User: The target is a maleylpyruvate isomerase family mycothiol-dependent enzyme from an Actinomycetota bacterium: MDAALARTIDAQVAGAAASHQRLLATLDRGLELAATSPAGAGALSDAACRAPSLLAGWSRGHLLSHIARNAESHVRMFQAATRGEVSEQYPGGKATRDREIDEGSSKSAVQLVADVRTAIYMLEAAWAAATETTWSGHGIKSHATKSSSTTPCRSESGCPPPT

The starting minibinder is: MDLEELRELLKELKEGKGDEKEIIQKIESVIDDMPPPKSIEEALLQYAETLEYYAELLVDDPDLAEYRNSVIKKYKKK

Predicted starting complex, target first:
């Protein structure tokens, strides 16, 4: 890996980590407000987590659950790549991914934020543990996934079942 | 569909130009059709853009708009 590419990767990792810090600060502020003024603007109460989001059929809890599950999927891929292995991003396909998001979405606001924080910290740890083996990159199974690369999802509120 | 299209749509969403609902539907289509990453570098880029998108949706009501503005300022080169 040449020096210019290494600097680009470092910049992208730093940018994502900065986004993590901003997200966590926003979520922590929302929890703090919920504890002192639960009906107030910006409060991330349990009720606020049940509120609809801009995505049809998804609540704010779904968005938080998705962020956690997505970070966890990248932890798996990065840890496997650091070991010189290949991993699927979503074992069990999109239907399993969607079910896990939905199952996590009903948690309390505190637990939803805790899941996001834990997943983000694990992902940042996986980035910090990355070596040249990780970034030299035969590590992602981009062509062997039977269902996710050949049957794109198009439906009102979700993805098609895995094939 | 690729990361460049996702980046451009996310930029439009953050700037508030055009029909927000239509932009979100296009972003969801791009994400649904996005192939698995071909490399760890591509996985990092896909993660970063997807994170920004779902974080943007979290601040969709006015009481969280401060997060959106803060992310735009800090994410662009400091």
């Amino acid at each position: 890996m040449d020096a210019a590419l290494a600097r680009t990767i470092d910049a992208q990792v730093a940018g994502a980590a900065a986004s993590h810090q901003r997200l966590l600060a926003t979520l922590d502020r929302g929890l703090e407000l919920a504890a002192t003024s639960p009906a107030g603007a910006g409060a991330l109460s349990d009720a606020a987590c049940r509120a609809p989001s801009l995505l049809a059929g998804w609540s704010r809890g779904h968005l938080l659950s998705h962020i956690a599950r997505n970070a966890e999927s990248h932890v798996r891929m990065f840890q496997a790549a650091t070991r010189g292995e290949v991993s699927e991003q979503y074992p069990g396909g999109k239907a399993t991914r969607d079910r896990e998001i939905d199952e996590g979405s009903s948690k309390s606001a505190v637990q939803l934020v805790a899941d996001v924080r834990t997943a983000i910290y694990m992902l940042e740890a996986a980035w910090a543990a990355a070596t040249e083996t990780t970034w030299s990159g035969h590590g992602i199974k981009s062509h062997a996934t039977k269902s996710s690369s050949t049957t794109p999802c198009r439906s009102e509120s979700g993805c098609p079942p895995p094939t | 569909m690729d990361l460049e299209e996702l980046r451009e749509l996310l930029k439009e969403l953050k700037e508030g130009k055009g029909d927000e609902k239509e932009i979100i539907q296009k972003i969801e289509s791009v994400i649904d059709d996005m192939p698995p990453p071909k490399s760890i570098e591509e996985a990092l880029l896909q993660y970063a853009e997807t994170l920004e998108y779902y974080a943007e949706l979290l601040v969709d009501d006015p009481d969280l708009a401060e997060y959106r503005n803060s992310v735009i300022k800090k994410y662009k080169k400091k």

Where does it sit?

Expert: Its third helix lies along a mostly helical, largely hydrophobic site. Binder I40 and L44 meet target W135, binder Y47 hydrogen-bonds to target H20, and binder Y54, L57 and L58 gather around target L63. Helix 2 rests against the target loop carrying L54 and L55. These structures and all effects on binding are computed, so they are plausible estimates rather than measurements.

User: Each step changes the parent, the best design so far. What does L6A/Q25N/Y54F do? Only Y54 has steady contacts, with target L55, W58, L63, H66 and I67.

Expert: It is predicted to be deleterious. F54 keeps most of those neighbors but loses target L55, and the binder shifts. With three swaps together, the missing hydroxyl cannot be singled out.

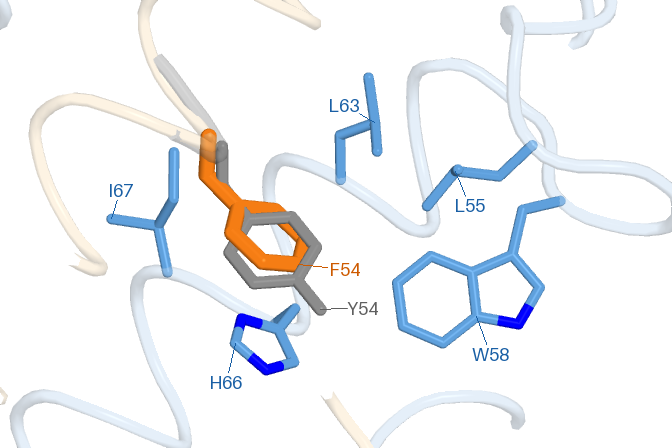
Y54F, with the old side chain gray, the new one orange, and target L55, W58, L63, H66 and I67 blue. Only one of the repeated predictions is pictured each time, with dashes for its possible hydrogen bonds; the text counts only contacts that most of the models share.

User: And E28F/L51A? E28 in helix 2 lies against target L55, and L51 in helix 3 against target S19 and H20.

Expert: The pair is predicted to be deleterious. F28 adds target W58 and H66, but A51 hardly reaches its partners. The binder moves, its E52 loses a hydrogen bond to target S19, and its D32 nears target D98, where like charges may repel.

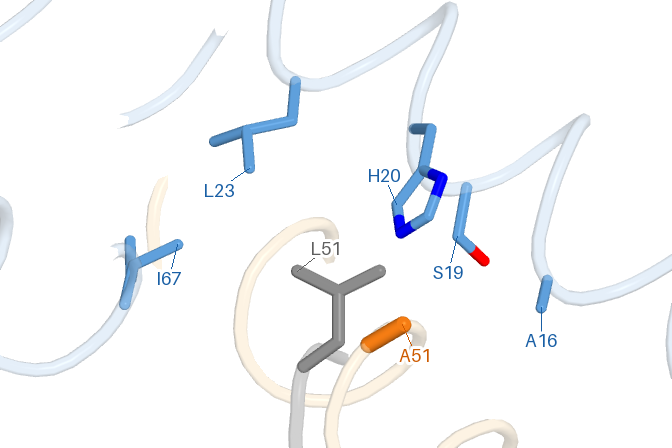
L51A beside target S19, H20 and L23.

User: What about E28Q/S29E/L51A? The added position, S29, has no lasting target contact.

Expert: This too is predicted to be deleterious. Q28 meets target L55 and W58, E29 stays free, and A51 only grazes target S19 and H20 in a shifted pose. Leucine's bulk may matter in this parent, though neither step isolates it.

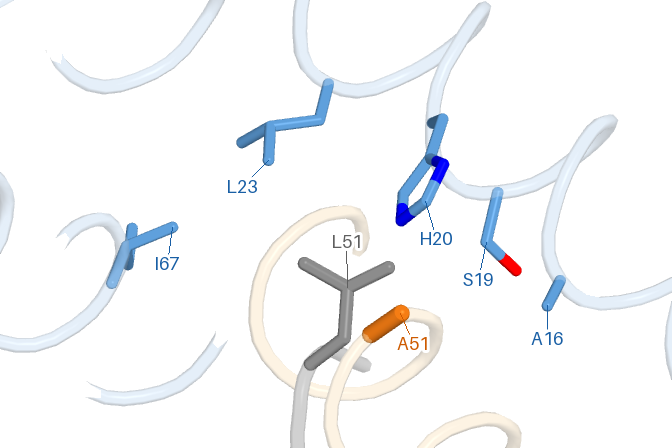
L51A with target A16, S19, H20 and I67.

User: What happens with A43G alone? This helix 3 alanine brushes target H74, M77 and F78.

Expert: The predicted effect is deleterious. G43 brushes target H74 and I140, so the contacts explain little. Glycine may make the helix less stable here.

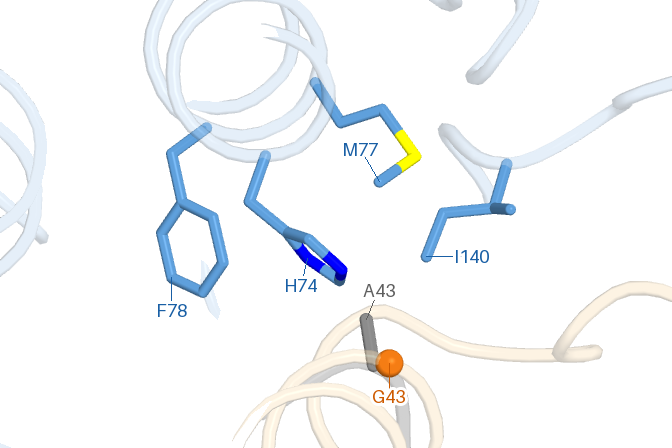
A43G near target H74, M77, F78 and I140.

User: How about E41A/P62L, at opposite ends of helix 3? E41 grazes target L5, and P62 has no steady partner.

Expert: This step is predicted to be beneficial and becomes the parent. The pose shifts, with A41 lightly touching target Q12 and W135, and L62 target G42. Such faint contacts don't explain the gain. Shedding a charge near hydrophobic residues or replacing a rigid proline could each help.

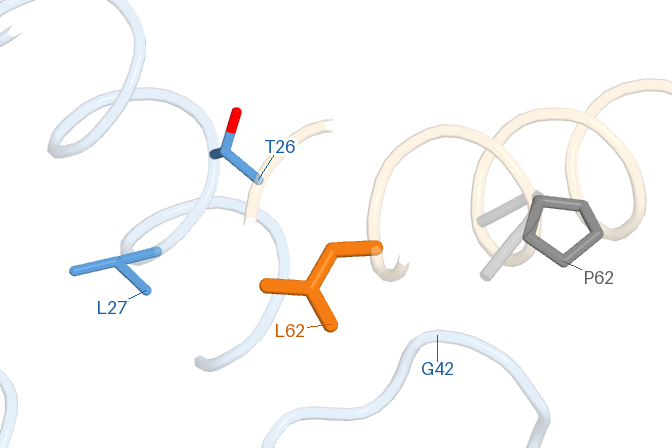
P62L near target T26, L27 and G42, with the old binder laid onto the new pose.

User: And P37I/A43S/Y47E? Loop residue P37 grazes target I140, and A43 target H74 and M77. Y47 bonds to target H20 amid N70, A71, H74, L123 and W127.

Expert: The prediction is strongly deleterious. I37 reaches target H138 and S43 hydrogen-bonds to target H74. E47 keeps the H20 bond but loses target N70, A71 and W127. Putting a charge in place of a ring in this largely hydrophobic pocket is a likely cost, although the swaps are not separated.

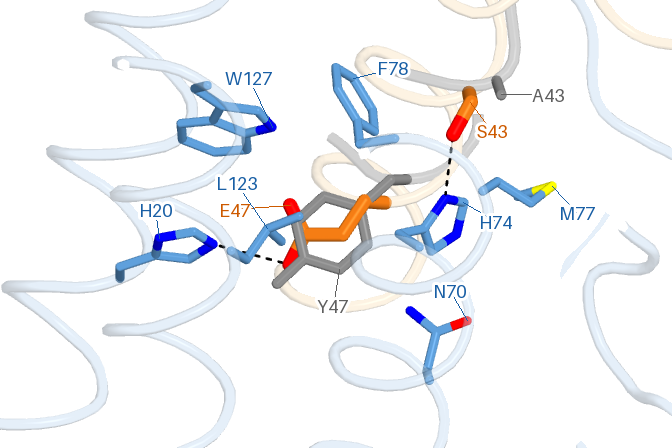
Y47E and A43S among target H20, H74, L123 and W127.

User: What of I40G? At the start of helix 3, I40 rests on target M77, F78, A81, T134 and W135.

Expert: It is predicted to be beneficial and is carried forward. Binder G40 and A41 form backbone-to-backbone hydrogen bonds with target T134 and W135, respectively. Binder A43 settles on target F78, and binder P36 on target S142. Removing the side chain apparently lets the backbones approach closely enough to pair.

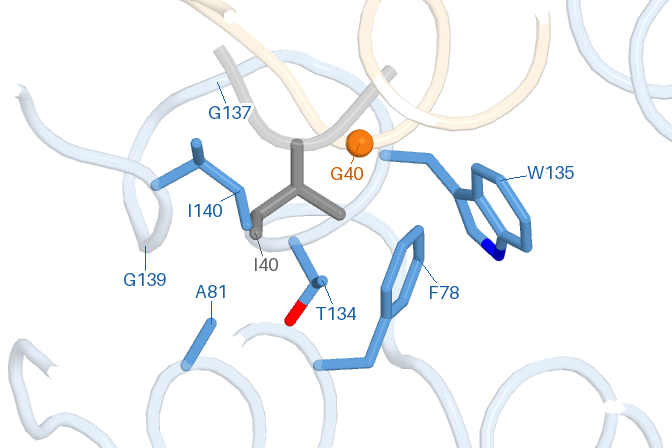
I40G beside target F78, A81, T134 and W135.

User: Then A41L/T50A? The A41 side chain now meets target I9, while T50 in the same helix skims target H66 and N70.

Expert: These are predicted to be neutral, so the parent stays. L41 keeps its backbone bond but loses I9, and A50 has no steady contact. Binder E52 gains polar links to target S19 and R22, perhaps offsetting that.

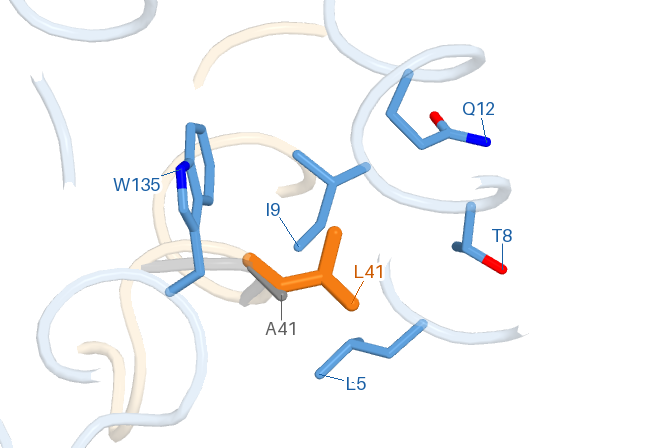
A41L near target I9, Q12 and W135.

User: What about Q25N by itself, in helix 2 with no steady partner?

Expert: Neutral is the prediction, and it is not kept. N25 also stays off the target, which fits, although binder E52 gains a salt bridge to target R22.

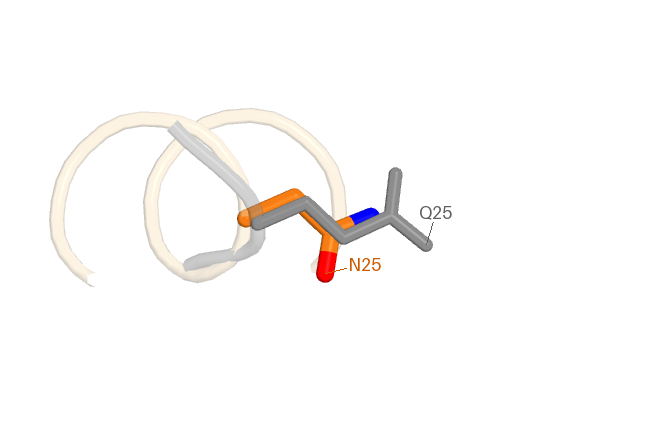
Q25N, with no target residue close enough to draw.

User: And S39M/L64E? Loop residue S39 skims target T134 through G137 and I140. Binder L64, in helix 4, touches nothing consistently.

Expert: Together they are predicted to be strongly deleterious. M39 lies against target I140 and E64 stays free, but the binder shifts and both backbone bonds from G40 and A41 disappear. The longer methionine may obstruct that close approach, though E64 could contribute.

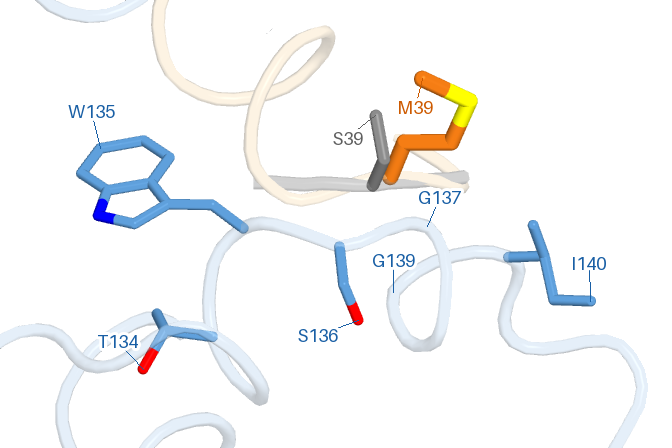
S39M beside target T134, W135 and I140.

User: What does L57N do? This helix 3 leucine contacts target L54, L55 and L63.

Expert: That swap is predicted to be deleterious. N57 retains only target L55, probably because a short polar amide is a poor match for a cluster of leucines.

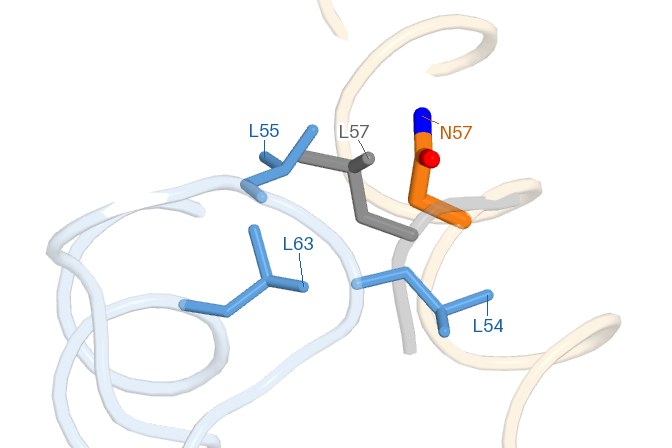
L57N with target L54, L55 and L63.

User: How does P37I/A43I/Y53L fare? P37 rests on target I140, A43 rests on target F78, and Y53 in helix 3 brushes target L55.

Expert: A strongly deleterious effect is predicted. I37 leaves I140, I43 adds target M77, and L53 has no steady contact. Binder P36 also loses target S142. A loosened loop or crowding at position 43 could be responsible.

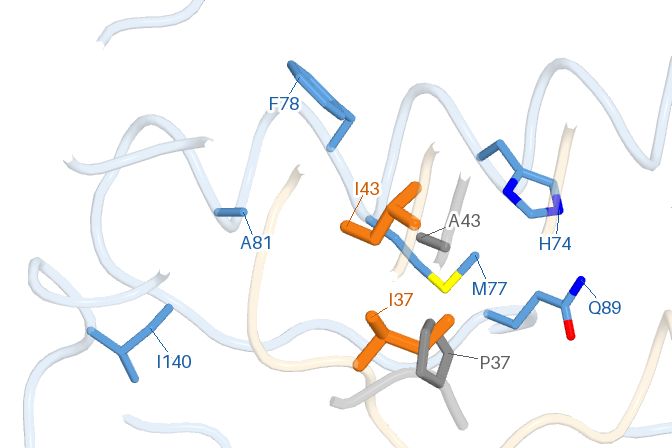
A43I and P37I near target M77, F78 and I140.

User: And P37L/D61I/L62T? Besides P37 on target I140, D61 meets target S53 and hydrogen-bonds through its backbone to target R60, while L62 pairs backbones with target G42.

Expert: This set is also predicted to be strongly deleterious. All three new residues merely graze the target, and both hydrogen bonds vanish. The binder seems to lose its hold at both ends of helix 3.

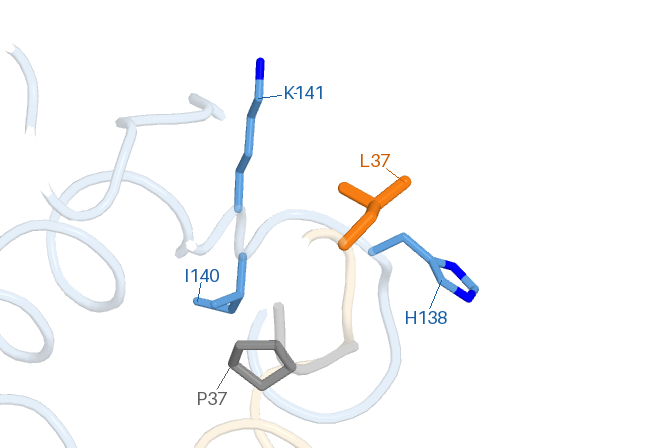
P37L near target H138, I140 and K141, with the old binder laid onto the new pose.

User: What about A55S? In helix 3, A55 just reaches target L23 and I67.

Expert: It is predicted to be neutral. S55 still brushes L23, suggesting room for another small residue.

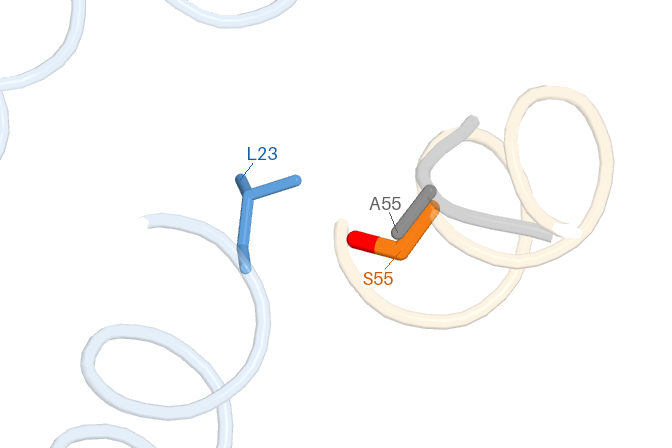
A55S beside target L23.

User: Then I24V/K38N/L64Y? I24 in helix 2 leans on target L54, loop residue K38 skims target G137 and I140, and binder L64 is free.

Expert: The predicted result is again neutral. V24 contacts target L54 and L55, N38 makes only glancing contacts, and Y64 stays free. Binder P36 loses target S142, so small gains and losses may cancel.

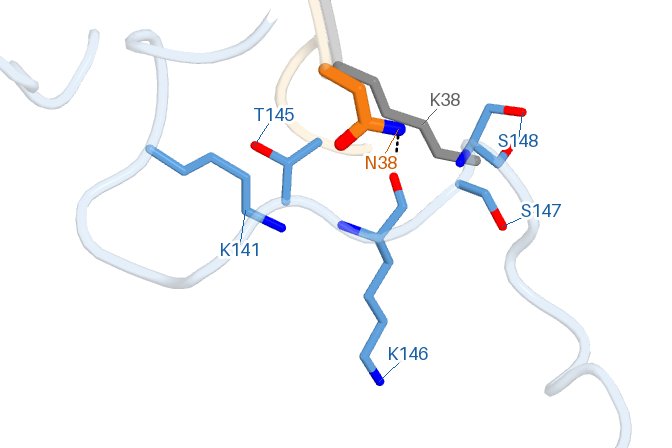
K38N near target K141 and T145.

User: And E20A/P36I/A55G? E20 in helix 2 grazes target L54, loop residue P36 sits on target S142, and A55 brushes target L23 and I67.

Expert: They are predicted to be neutral, leaving the parent unchanged. A20 loses contact, I36 skims target S142 and A144, and G55 skims target L23. The old contacts were probably minor.

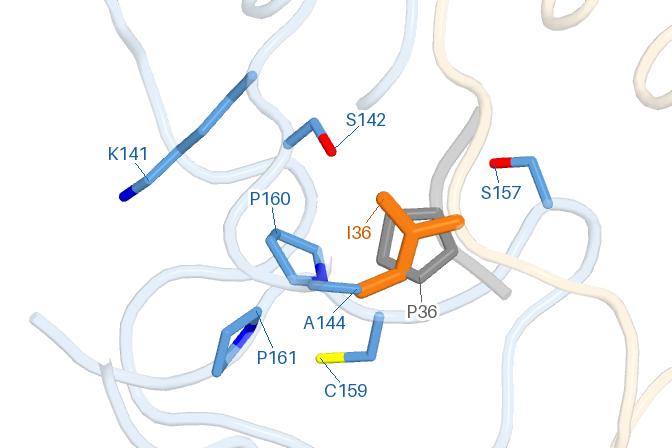
P36I near target K141, S142 and A144.

User: What happens with Y47P? Within helix 3, Y47 hydrogen-bonds to target H20 and sits among target A71, H74, L123 and W127.

Expert: This swap is predicted to be strongly deleterious. The binder can no longer be placed reliably on the target, so there are no new contacts to describe. Proline removes the ring and its hydroxyl, and probably disrupts the helix too.

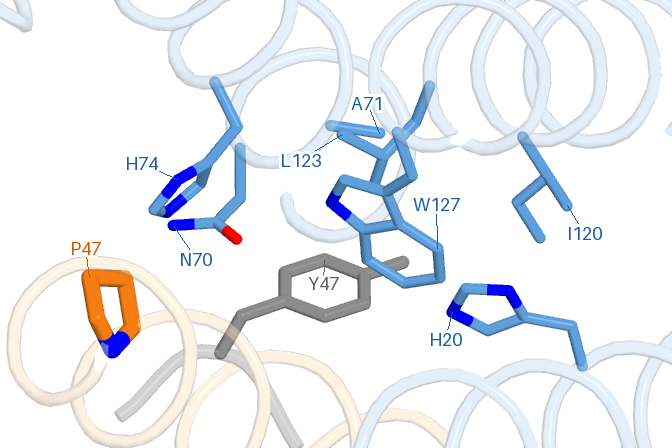
Y47P with target H20, H74, L123 and W127.

User: What does L51A/Y54F/L58V do? L51 now only grazes target S19, H20, L23 and I67. Y54 contacts target L55, L63, H66 and I67, and L58 contacts target L27, L63 and L64.

Expert: The combination is predicted to be beneficial and becomes the parent. A51 touches lightly, F54 lies against target H66, I67 and N70, and V58 against target L23, T26 and L27. Binder E28 gains a hydrogen bond to target H66, and binder D32 a salt bridge to target R97. Smaller side chains may let the helices seat differently. L51A and Y54F appear in earlier losing steps, but both their companions and the parent have changed, so V58 cannot take sole credit.

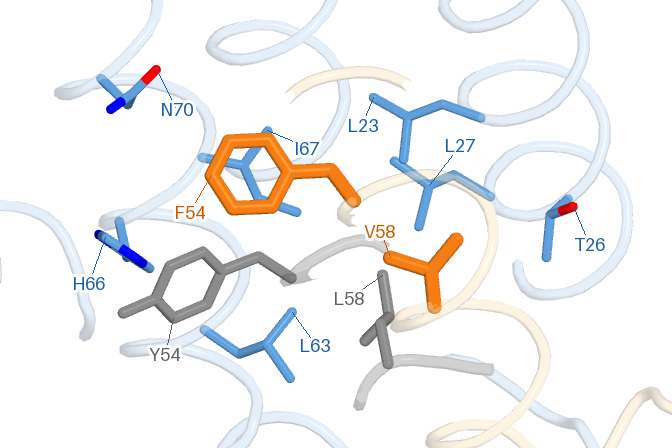
L58V and Y54F beside target L23, T26, L27, H66, I67 and N70.

User: Which design is best overall?

Expert: The last parent carries I40G/E41A/L51A/Y54F/L58V/P62L, a set predicted to be strongly beneficial relative to the start, with a confidently modelled interface. Its sequence is: MDLEELRELLKELKEGKGDEKEIIQKIESVIDDMPPPKSGAEALLQYAETAEYFAELVVDDLDLAEYRNSVIKKYKKK

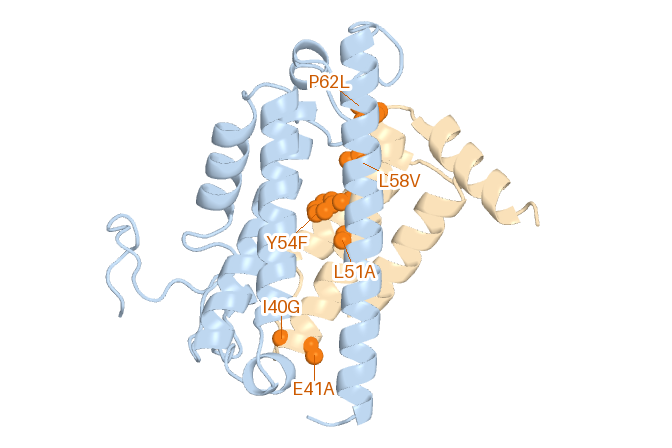
The final complex, with the target pale blue, the binder pale orange, and side chains that differ from the start as orange spheres.

User: What does this target want from a binder?

Expert: The predictions favor a helix with a hydrophobic face. Binder L44 lies against target W127 and W135, and a tyrosine at 47 fills the pocket by target H20. Further along, an aromatic ring at 54, a leucine at 57 and an aliphatic residue at 58 cover the patch around target L23, L63 and I67.

They also favor small residues where that helix begins, with glycine at 40 apparently allowing backbone pairing with target T134 and W135, and alanine at 43. At the edges, acidic side chains form modelled salt bridges: binder D32 with target K94 and R97, binder E52 and E56 with target R22, and binder D61 with target R60.

Single swaps argue against proline at 47, glycine at 43 and asparagine at 57. Replacing P37, enlarging S39 or putting a charge at 47 also looks risky, though that evidence comes only from combined swaps.